Interviewer: The target is YfaE, a class I ribonucleotide reductase maintenance protein from Oceanospirillales, and the binder is a 93-residue minibinder.

Target sequence: MSIPRIKVNHFHTFYYQYEPTVLDSLEAQEIPAPYSCRGGYCGCCKVRLIDGEVEYVQESLVDLNDDEILTCCCVPKTHIEIELPED

Starting binder sequence: SMREARRIQGNLRLIEERIAEYEGIRDARYISMAEVLMMLETLQGHATAVIHLVWMAEDLGDRRAERFYEELKSDLRSGQRRLVRLLKRVMAQ

Predicted complex (target, then binder):
Amino acid sequence: MSIPRIKVNHFHTFYYQYEPTVLDSLEAQEIPAPYSCRGGYCGCCKVRLIDGEVEYVQESLVDLNDDEILTCCCVPKTHIEIELPED
Amino acid sequence: SMREARRIQGNLRLIEERIAEYEGIRDARYISMAEVLMMLETLQGHATAVIHLVWMAEDLGDRRAERFYEELKSDLRSGQRRLVRLLKRVMAQ
């Protein structure tokens, strides 16, 4: 499979570099992203998944809509686009 | 690699023993939240590593390795579910 790309807020695209989670990928790119617990139980890392699929690497305690992901609990399975809150 | 996967499997078995010990404790005050969170963090890192091993095995067409890694991935998820249940008990008191 090809290395997934991560696109943020319709502009910023980069290749996944095998970080432990999508949140780690965003931090490695110095992209501000919401988080608190990093463990999937508070919901603060919840963002909108615009396109693509993720694979979860941690059980989530938080209910999610079909278009939401917890960045601290998953890795990209395909090329993905996510929407982060803007400052 | 298969060596990395076997190391992860061995570490998972040790964690499963500790999980089983905690599952036998009726009073959640004697379950260490810090240890449960540390085990969750360890299994999360292992889960990511095994997912990457699955991708490598798929790219190489190595079906035997792929099956082994998929089974290990499933076992890690089972351990995570058990730890989340313990975490819920600790958080509820």
């Amino acid at each position: 499979m090809s290395i997934p790309r991560i696109k943020v807020n319709h502009f910023h695209t980069f290749y996944y570099q095998y970080e432990p989670t999508v949140l780690d990928s965003l931090e490695a790119q110095e992209i501000p992203a919401p988080y608190s617990c990093r463990g999937g139980y508070c919901g603060c890392c919840k963002v909108r998944l615009i396109d693509g699929e993720v694979e979860y690497v941690q059980e989530s305690l938080v209910d999610l809509n079909d278009d939401e992901i917890l960045t601290c609990c998953c890795v990209p399975k395909t090329h993905i686009e996510i929407e982060l809150p803007e400052d | 690699s298969m060596r990395e996967a076997r190391r992860i499997q061995g570490n998972l078995r040790l964690i499963e023993e500790r999980i089983a010990e905690y599952e036998g404790i009726r009073d959640a005050r004697y379950i260490s939240m810090a240890e449960v969170l540390m085990m969750l963090e360890t299994l999360q890192g292992h889960a990511t590593a095994v997912i990457h091993l699955v991708w490598m095995a798929e790219d190489l067409g190595d079906r035997r390795a792929e099956r082994f890694y998929e089974e290990l991935k499933s076992d890690l998820r089972s351990g995570q579910r058990r730890l989340v249940r313990l975490l819920k008990r600790v958080m509820a008191q």

Where do the two meet?

Designer: The binder's second and third helices lie across target loops bearing Tyr16, Tyr18, Pro20 and Val57 through Glu59, and strands bearing Glu55 and Val75. All the structures and outcomes here are computed, with nothing measured at the bench. Each mutant is compared with the parent sequence, meaning the best design so far.

Interviewer: What happens with tyrosine in place of the binder's Trp55?

Designer: Computed binding goes down sharply. On the second helix, Trp55 rests against the target's Met1, Pro4, Tyr16 and Tyr18, whereas the mutant has no reliable docked position. The smaller ring may be unable to span that patch.

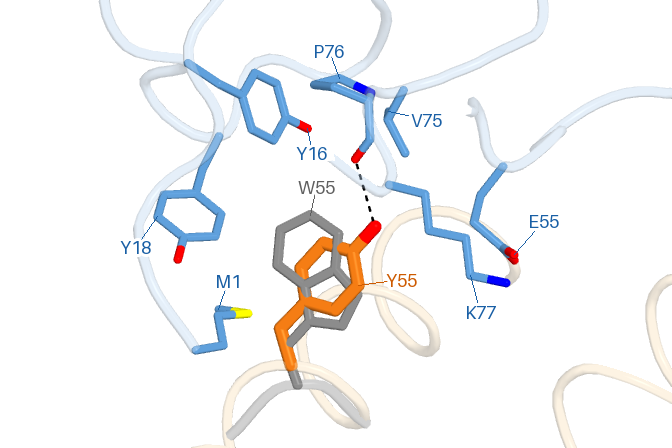
Tyrosine in place of Trp55 near target Met1, Tyr16 and Tyr18, with the old side chain gray, the new one orange and target residues blue. Dashes in these pictures mark polar contacts in a single prediction; the text follows the consensus of the predictions, so the two can differ.

Interviewer: And arginine in place of Ile51?

Designer: It underperforms badly in silico. Ile51, also on the second helix, presses against the target's Glu55 and Val75, and with arginine the binder's placement becomes uncertain. Despite the nearby acid, this spot probably suits a compact, nonpolar side chain.

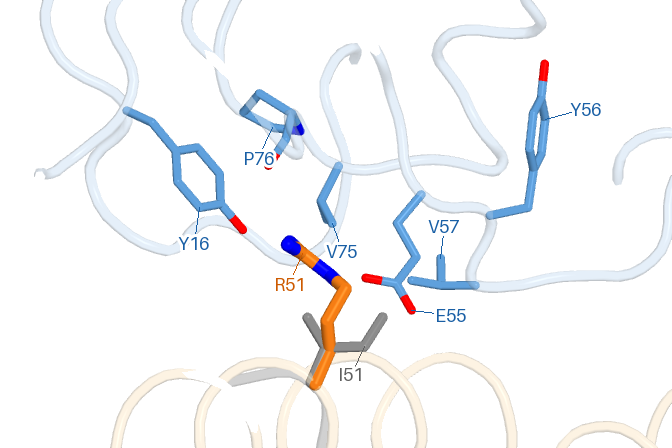
Arginine in place of Ile51, overlaid on the parent's pose beside target Glu55, Val57 and Val75.

Interviewer: What about tryptophan in place of Ile51?

Designer: That also comes out far behind in the prediction. No convincing complex replaces the one where isoleucine meets the target's strands. Being hydrophobic is apparently not enough, and the indole may be too bulky.

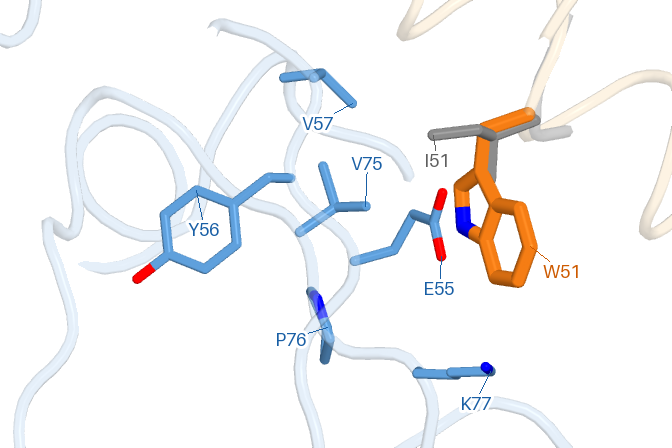
Tryptophan in place of Ile51, near target Glu55, Val57 and Val75.

Interviewer: How about methionine in place of Leu40, with isoleucine in place of Val54?

Designer: Computed binding goes up, and this mutant becomes the parent sequence. Both positions are on the second helix: 40 only grazes the target's Gln58 before and after, while 54 has no lasting contact in either form. The binder's Leu37 gains packing against the target's Tyr41, which may help, but neither substitution can be credited alone.

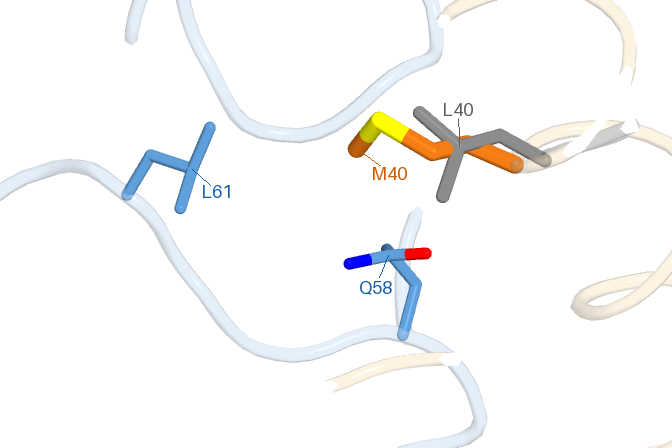
Methionine in place of Leu40, near target Gln58 and Leu61.

Interviewer: What of arginine in place of Gln44, with glutamine in place of Glu58?

Designer: The pair outperforms the parent sequence in silico, and both second-helix substitutions carry forward. Gln44 lies against the target's Val57 and Gln58 and hydrogen-bonds to its Cys72 backbone. Arginine keeps the Gln58 packing and hydrogen-bonds to both that residue and the target's Arg38 backbone. The binder's position 58 merely loses a faint touch on target Met1. Arginine's reach and hydrogen-bond donors plausibly suit these loops, though its effect is not isolated.

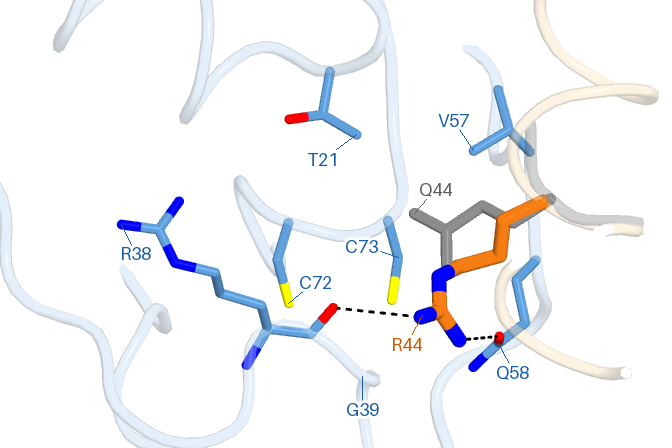
Arginine in place of Gln44, among target Arg38, Val57, Gln58 and Cys72.

Interviewer: And glutamine in place of Met40?

Designer: It comes out behind in the prediction, so methionine stays. Methionine skims the target's Gln58 and Leu61, and glutamine skims its Gly39 and Gln58. The binder's Arg44 and Met91 even gain packing, on target Val57 and Tyr41 respectively, so the contacts do not explain the loss.

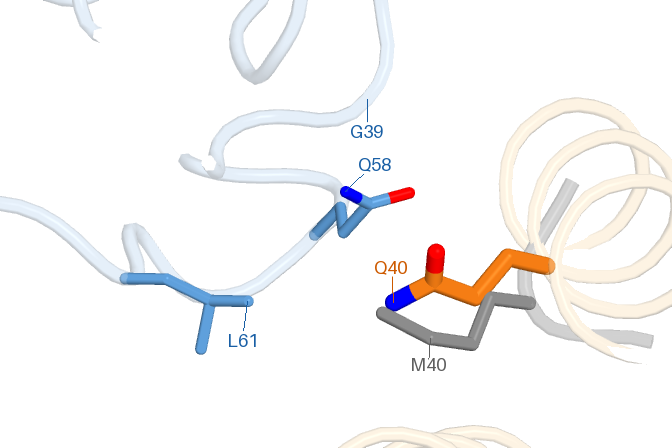
Glutamine in place of Met40, near target Gly39, Gln58 and Leu61.

Interviewer: What does leucine in place of Arg44 do, alongside isoleucine in place of Thr48?

Designer: Computed binding drops steeply. In the parent sequence, Thr48 on the second helix sits against the target's Pro20 and hydrogen-bonds to its backbone. Neither new side chain can supply the hydrogen bonds of the one it replaces, which may be why the mutant cannot be placed with confidence.

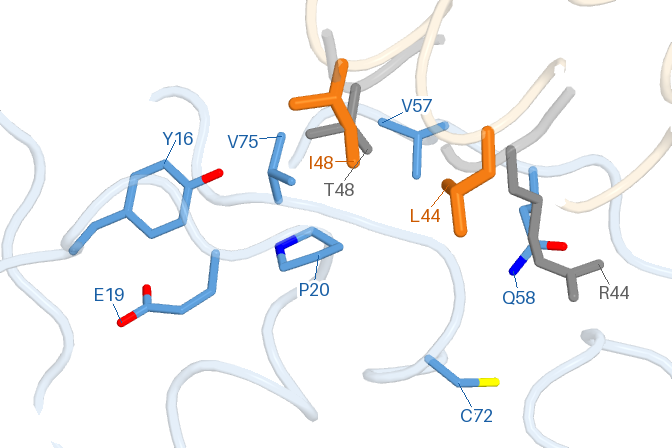
Leucine in place of Arg44 and isoleucine in place of Thr48, near target Pro20, Val57 and Gln58.

Interviewer: And phenylalanine in place of Arg44, with tyrosine in place of Val84?

Designer: This mutant underperforms by a wide margin in silico. Phe44 leans on the target's Val57 and Gln58 without arginine's hydrogen bonds, and the binder's Leu37 leaves target Tyr41. On the third helix, Tyr84 meets the target's Leu61, as valine does. The missing polar contacts are a likely cause, although tyrosine could contribute.

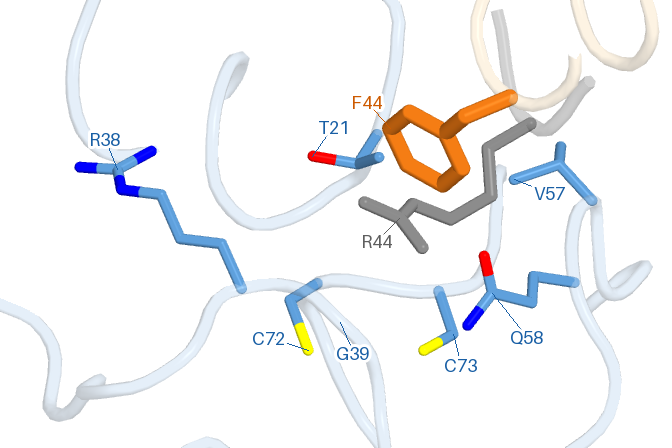
Phenylalanine in place of Arg44, near target Arg38, Val57 and Gln58.

Interviewer: How does methionine in place of Ala47 fare?

Designer: It comes out ahead in the prediction and joins the parent sequence. From the second helix, both side chains contact the target's Val57. With the partner unchanged, a reasonable inference is that the longer, flexible methionine covers that nonpolar residue more fully.

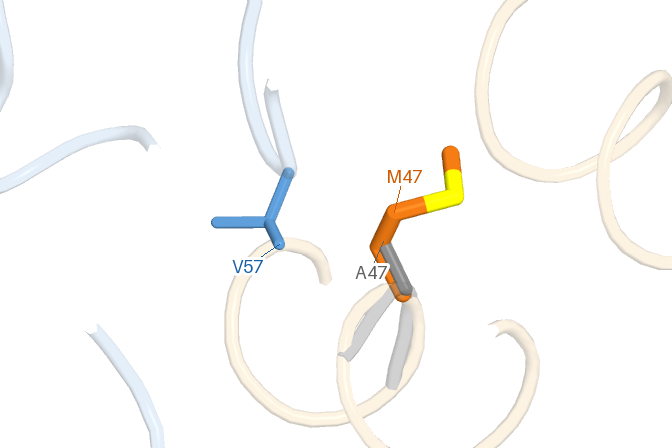
Methionine in place of Ala47, beside target Val57.

Interviewer: What about arginine in place of His52?

Designer: Computed binding goes down a long way. His52, on the second helix, nestles against the target's Tyr16 and Tyr18 and hydrogen-bonds to Tyr16. Arginine retains only Tyr18. The binder's Trp55 also loses both tyrosines and target Val75, meeting target Lys77 instead, while the binder's Leu87 picks up target Tyr41. The compact histidine ring seems both to fit the tyrosines and to help seat the neighbouring tryptophan.

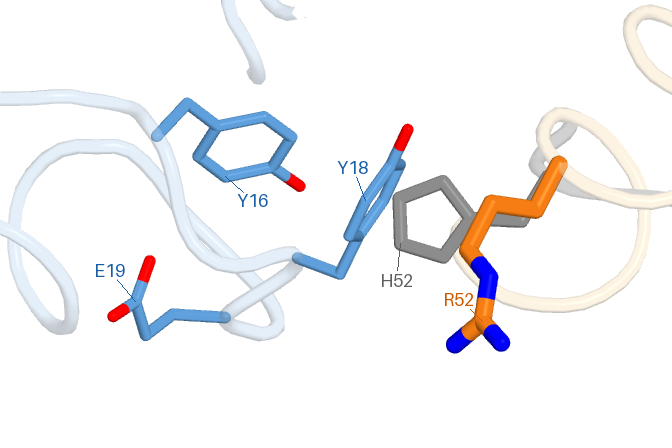
Arginine in place of His52, near target Tyr16, Tyr18 and Glu19.

Interviewer: And valine in place of Ile51, with phenylalanine in place of Val84?

Designer: The prediction is about level, so the parent sequence stands. Ile51 now touches the target's Glu55 and Val57, and valine keeps only Glu55. Phe84 extends beyond target Leu61 to Gln58 and Glu59, while the binder's Arg44 gains target Val57 and its Leu87 gains target Tyr41. Gains may offset a loss, or both substitutions may be nearly neutral.

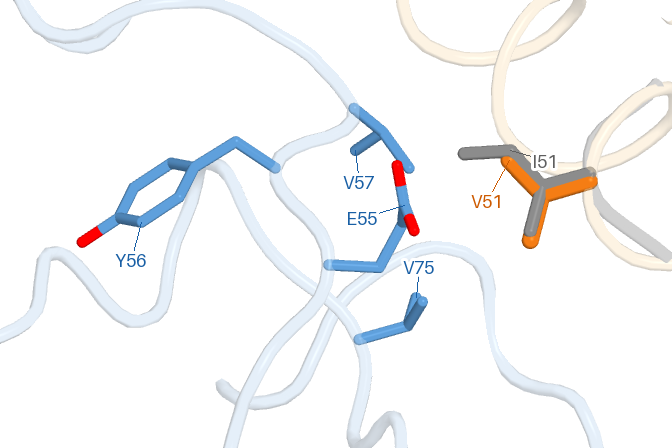
Valine in place of Ile51, near target Glu55, Val57 and Val75.

Interviewer: What comes of lysine in place of Arg44, with arginine in place of His52?

Designer: The mutant falls far behind in the prediction. Lysine hydrogen-bonds to the target's Arg38 and Cys72 backbones and lies against its Val57 and Gln58, but lacks arginine's hydrogen bond to Gln58. Arg52 again gives up target Tyr16, and the binder's Trp55 loses target Tyr16 and Val75. Since Arg52 alone causes a large predicted loss, this says little about lysine.

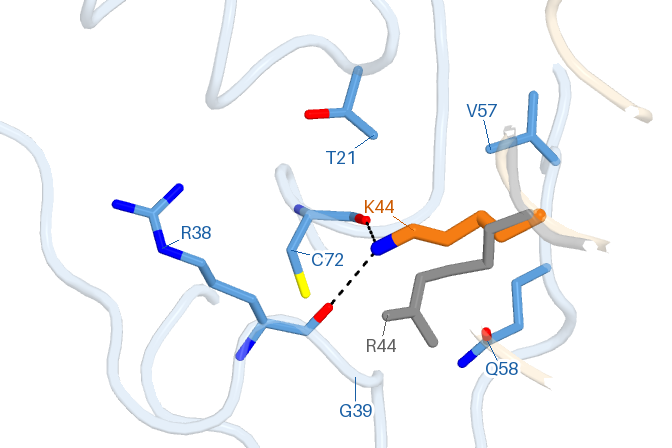
Lysine in place of Arg44, among target Arg38, Gln58 and Cys72.

Interviewer: How about tryptophan in place of Thr48, with methionine in place of Trp55?

Designer: It underperforms in silico. Trp48 spreads over the target's Tyr18, Pro20 and Val57, and the backbone hydrogen bond moves from Pro20 to Glu19. Met55 only brushes the target's Pro76 and Lys77, leaving the patch that tryptophan covers. Elsewhere, the binder gains contacts with target Cys72 and Met1, but its Leu37 loses Tyr41. The new tryptophan may partly compensate for the missing one.

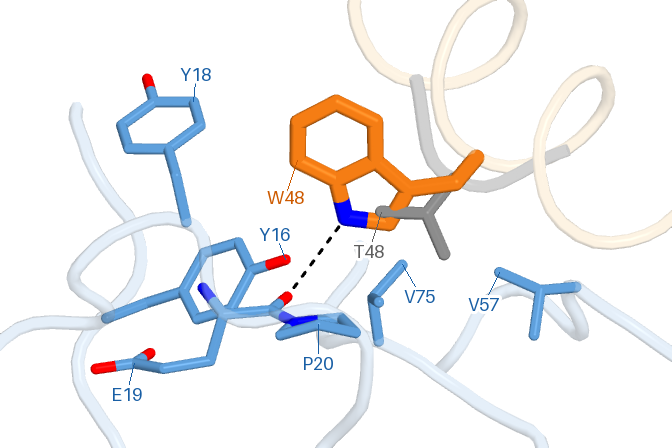
Tryptophan in place of Thr48, near target Tyr18, Glu19, Pro20 and Val57.

Interviewer: And arginine in place of Ile51, with aspartate in place of Gln80?

Designer: Computed binding goes down heavily. Gln80, on the third helix, hydrogen-bonds to the target's Val57 backbone in the parent sequence, while the mutant finds no dependable pose. Aspartate is shorter and lacks the amide donor, but Arg51 alone has the same outcome, so aspartate's share is unknown.

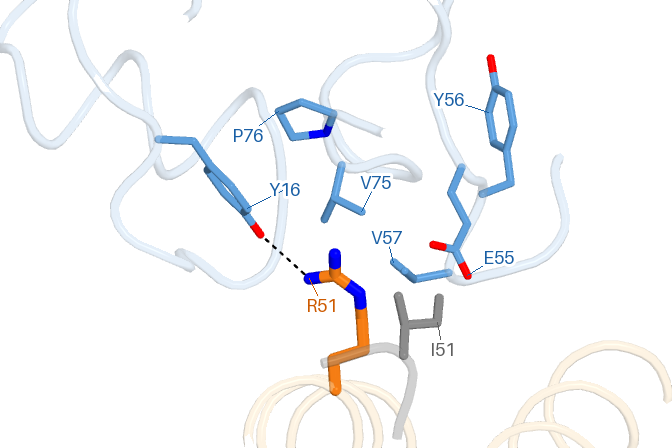
Arginine in place of Ile51, near target Glu55, Tyr56 and Val57.

Interviewer: What happens with asparagine in place of Arg44 and methionine in place of Gln80?

Designer: That pair trails far behind in the prediction. Asn44 still touches and hydrogen-bonds to the target's Gln58 but misses its Arg38 backbone. Met80 trades the bond to target Val57 for packing on Gln58. The binder's Trp55 also exchanges target Val75 for Pro4, and its Arg77 stops packing against target Glu59. The lost backbone hydrogen bonds probably matter, though their effects cannot be separated.

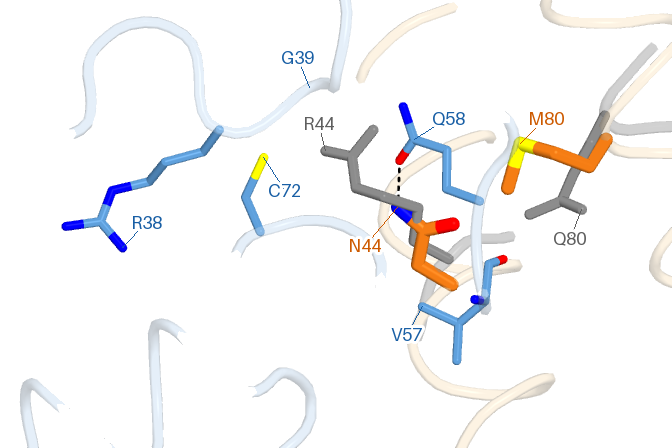
Asparagine in place of Arg44 and methionine in place of Gln80, near target Arg38, Val57 and Gln58.

Interviewer: And histidine in place of Lys73, with asparagine in place of Arg77?

Designer: In silico, it underperforms severely. On the parent's third helix, Lys73 forms a salt bridge with the target's Glu55, and Arg77 hydrogen-bonds to its Tyr56 backbone and lies along its Glu59. The mutant has no trustworthy docking, perhaps because shorter, largely neutral side chains lack the reach and charge for this acidic stretch.

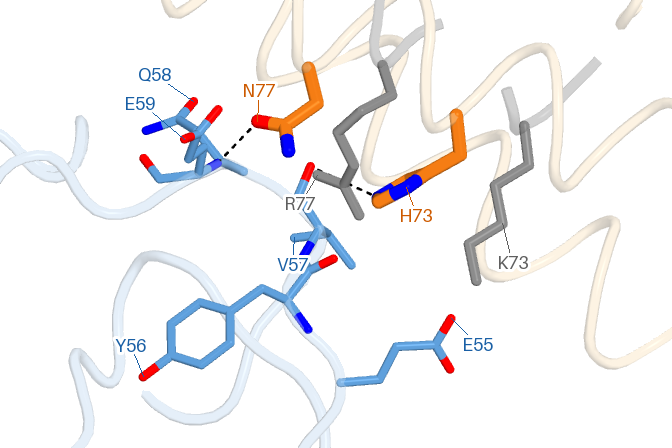
Histidine in place of Lys73 and asparagine in place of Arg77, near target Glu55, Tyr56 and Glu59.

Interviewer: Which design is best overall?

Designer: The one carrying Met40, Arg44, Met47, Ile54 and Gln58. It comes out far ahead of the start in the prediction, with a confidently modelled interface.

Final binder sequence: SMREARRIQGNLRLIEERIAEYEGIRDARYISMAEVLMMMETLRGHMTAVIHLIWMAQDLGDRRAERFYEELKSDLRSGQRRLVRLLKRVMAQ

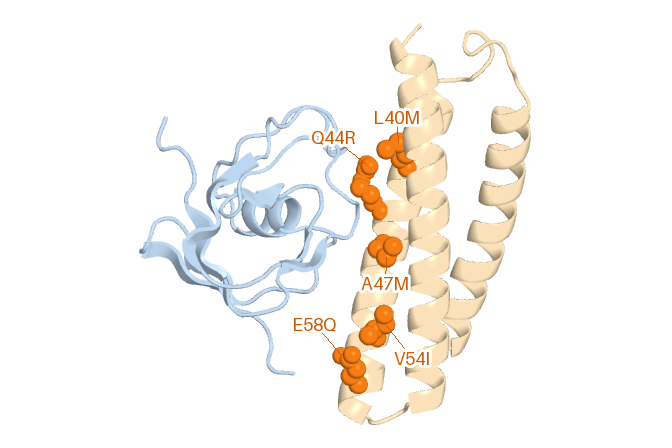
The whole final complex, with the target pale blue, the binder pale orange and side chains that differ from the start as orange spheres.

Interviewer: So what does this target want from a binder?

Designer: On the second helix, the predictions favor His52 and Trp55 against the target's Tyr16 and Tyr18, a compact aliphatic residue at 51, and methionine at 47 over target Val57. They also favor side chains that hydrogen-bond to the target's loop backbones: a long donor such as arginine at 44, threonine at 48 and glutamine at 80, although that evidence comes from paired substitutions.

On the third helix, they favor long, positive residues at 73 and 77 facing the target's Glu55 and Glu59, with the binder's Arg81 adding a salt bridge to Glu59. Position 84, over target Leu61, appears to accept valine or phenylalanine.

The predictions argue against arginine or tryptophan at 51, arginine at 52, smaller replacements for Trp55 and glutamine at 40, and against giving up backbone hydrogen bonds for nonpolar packing alone.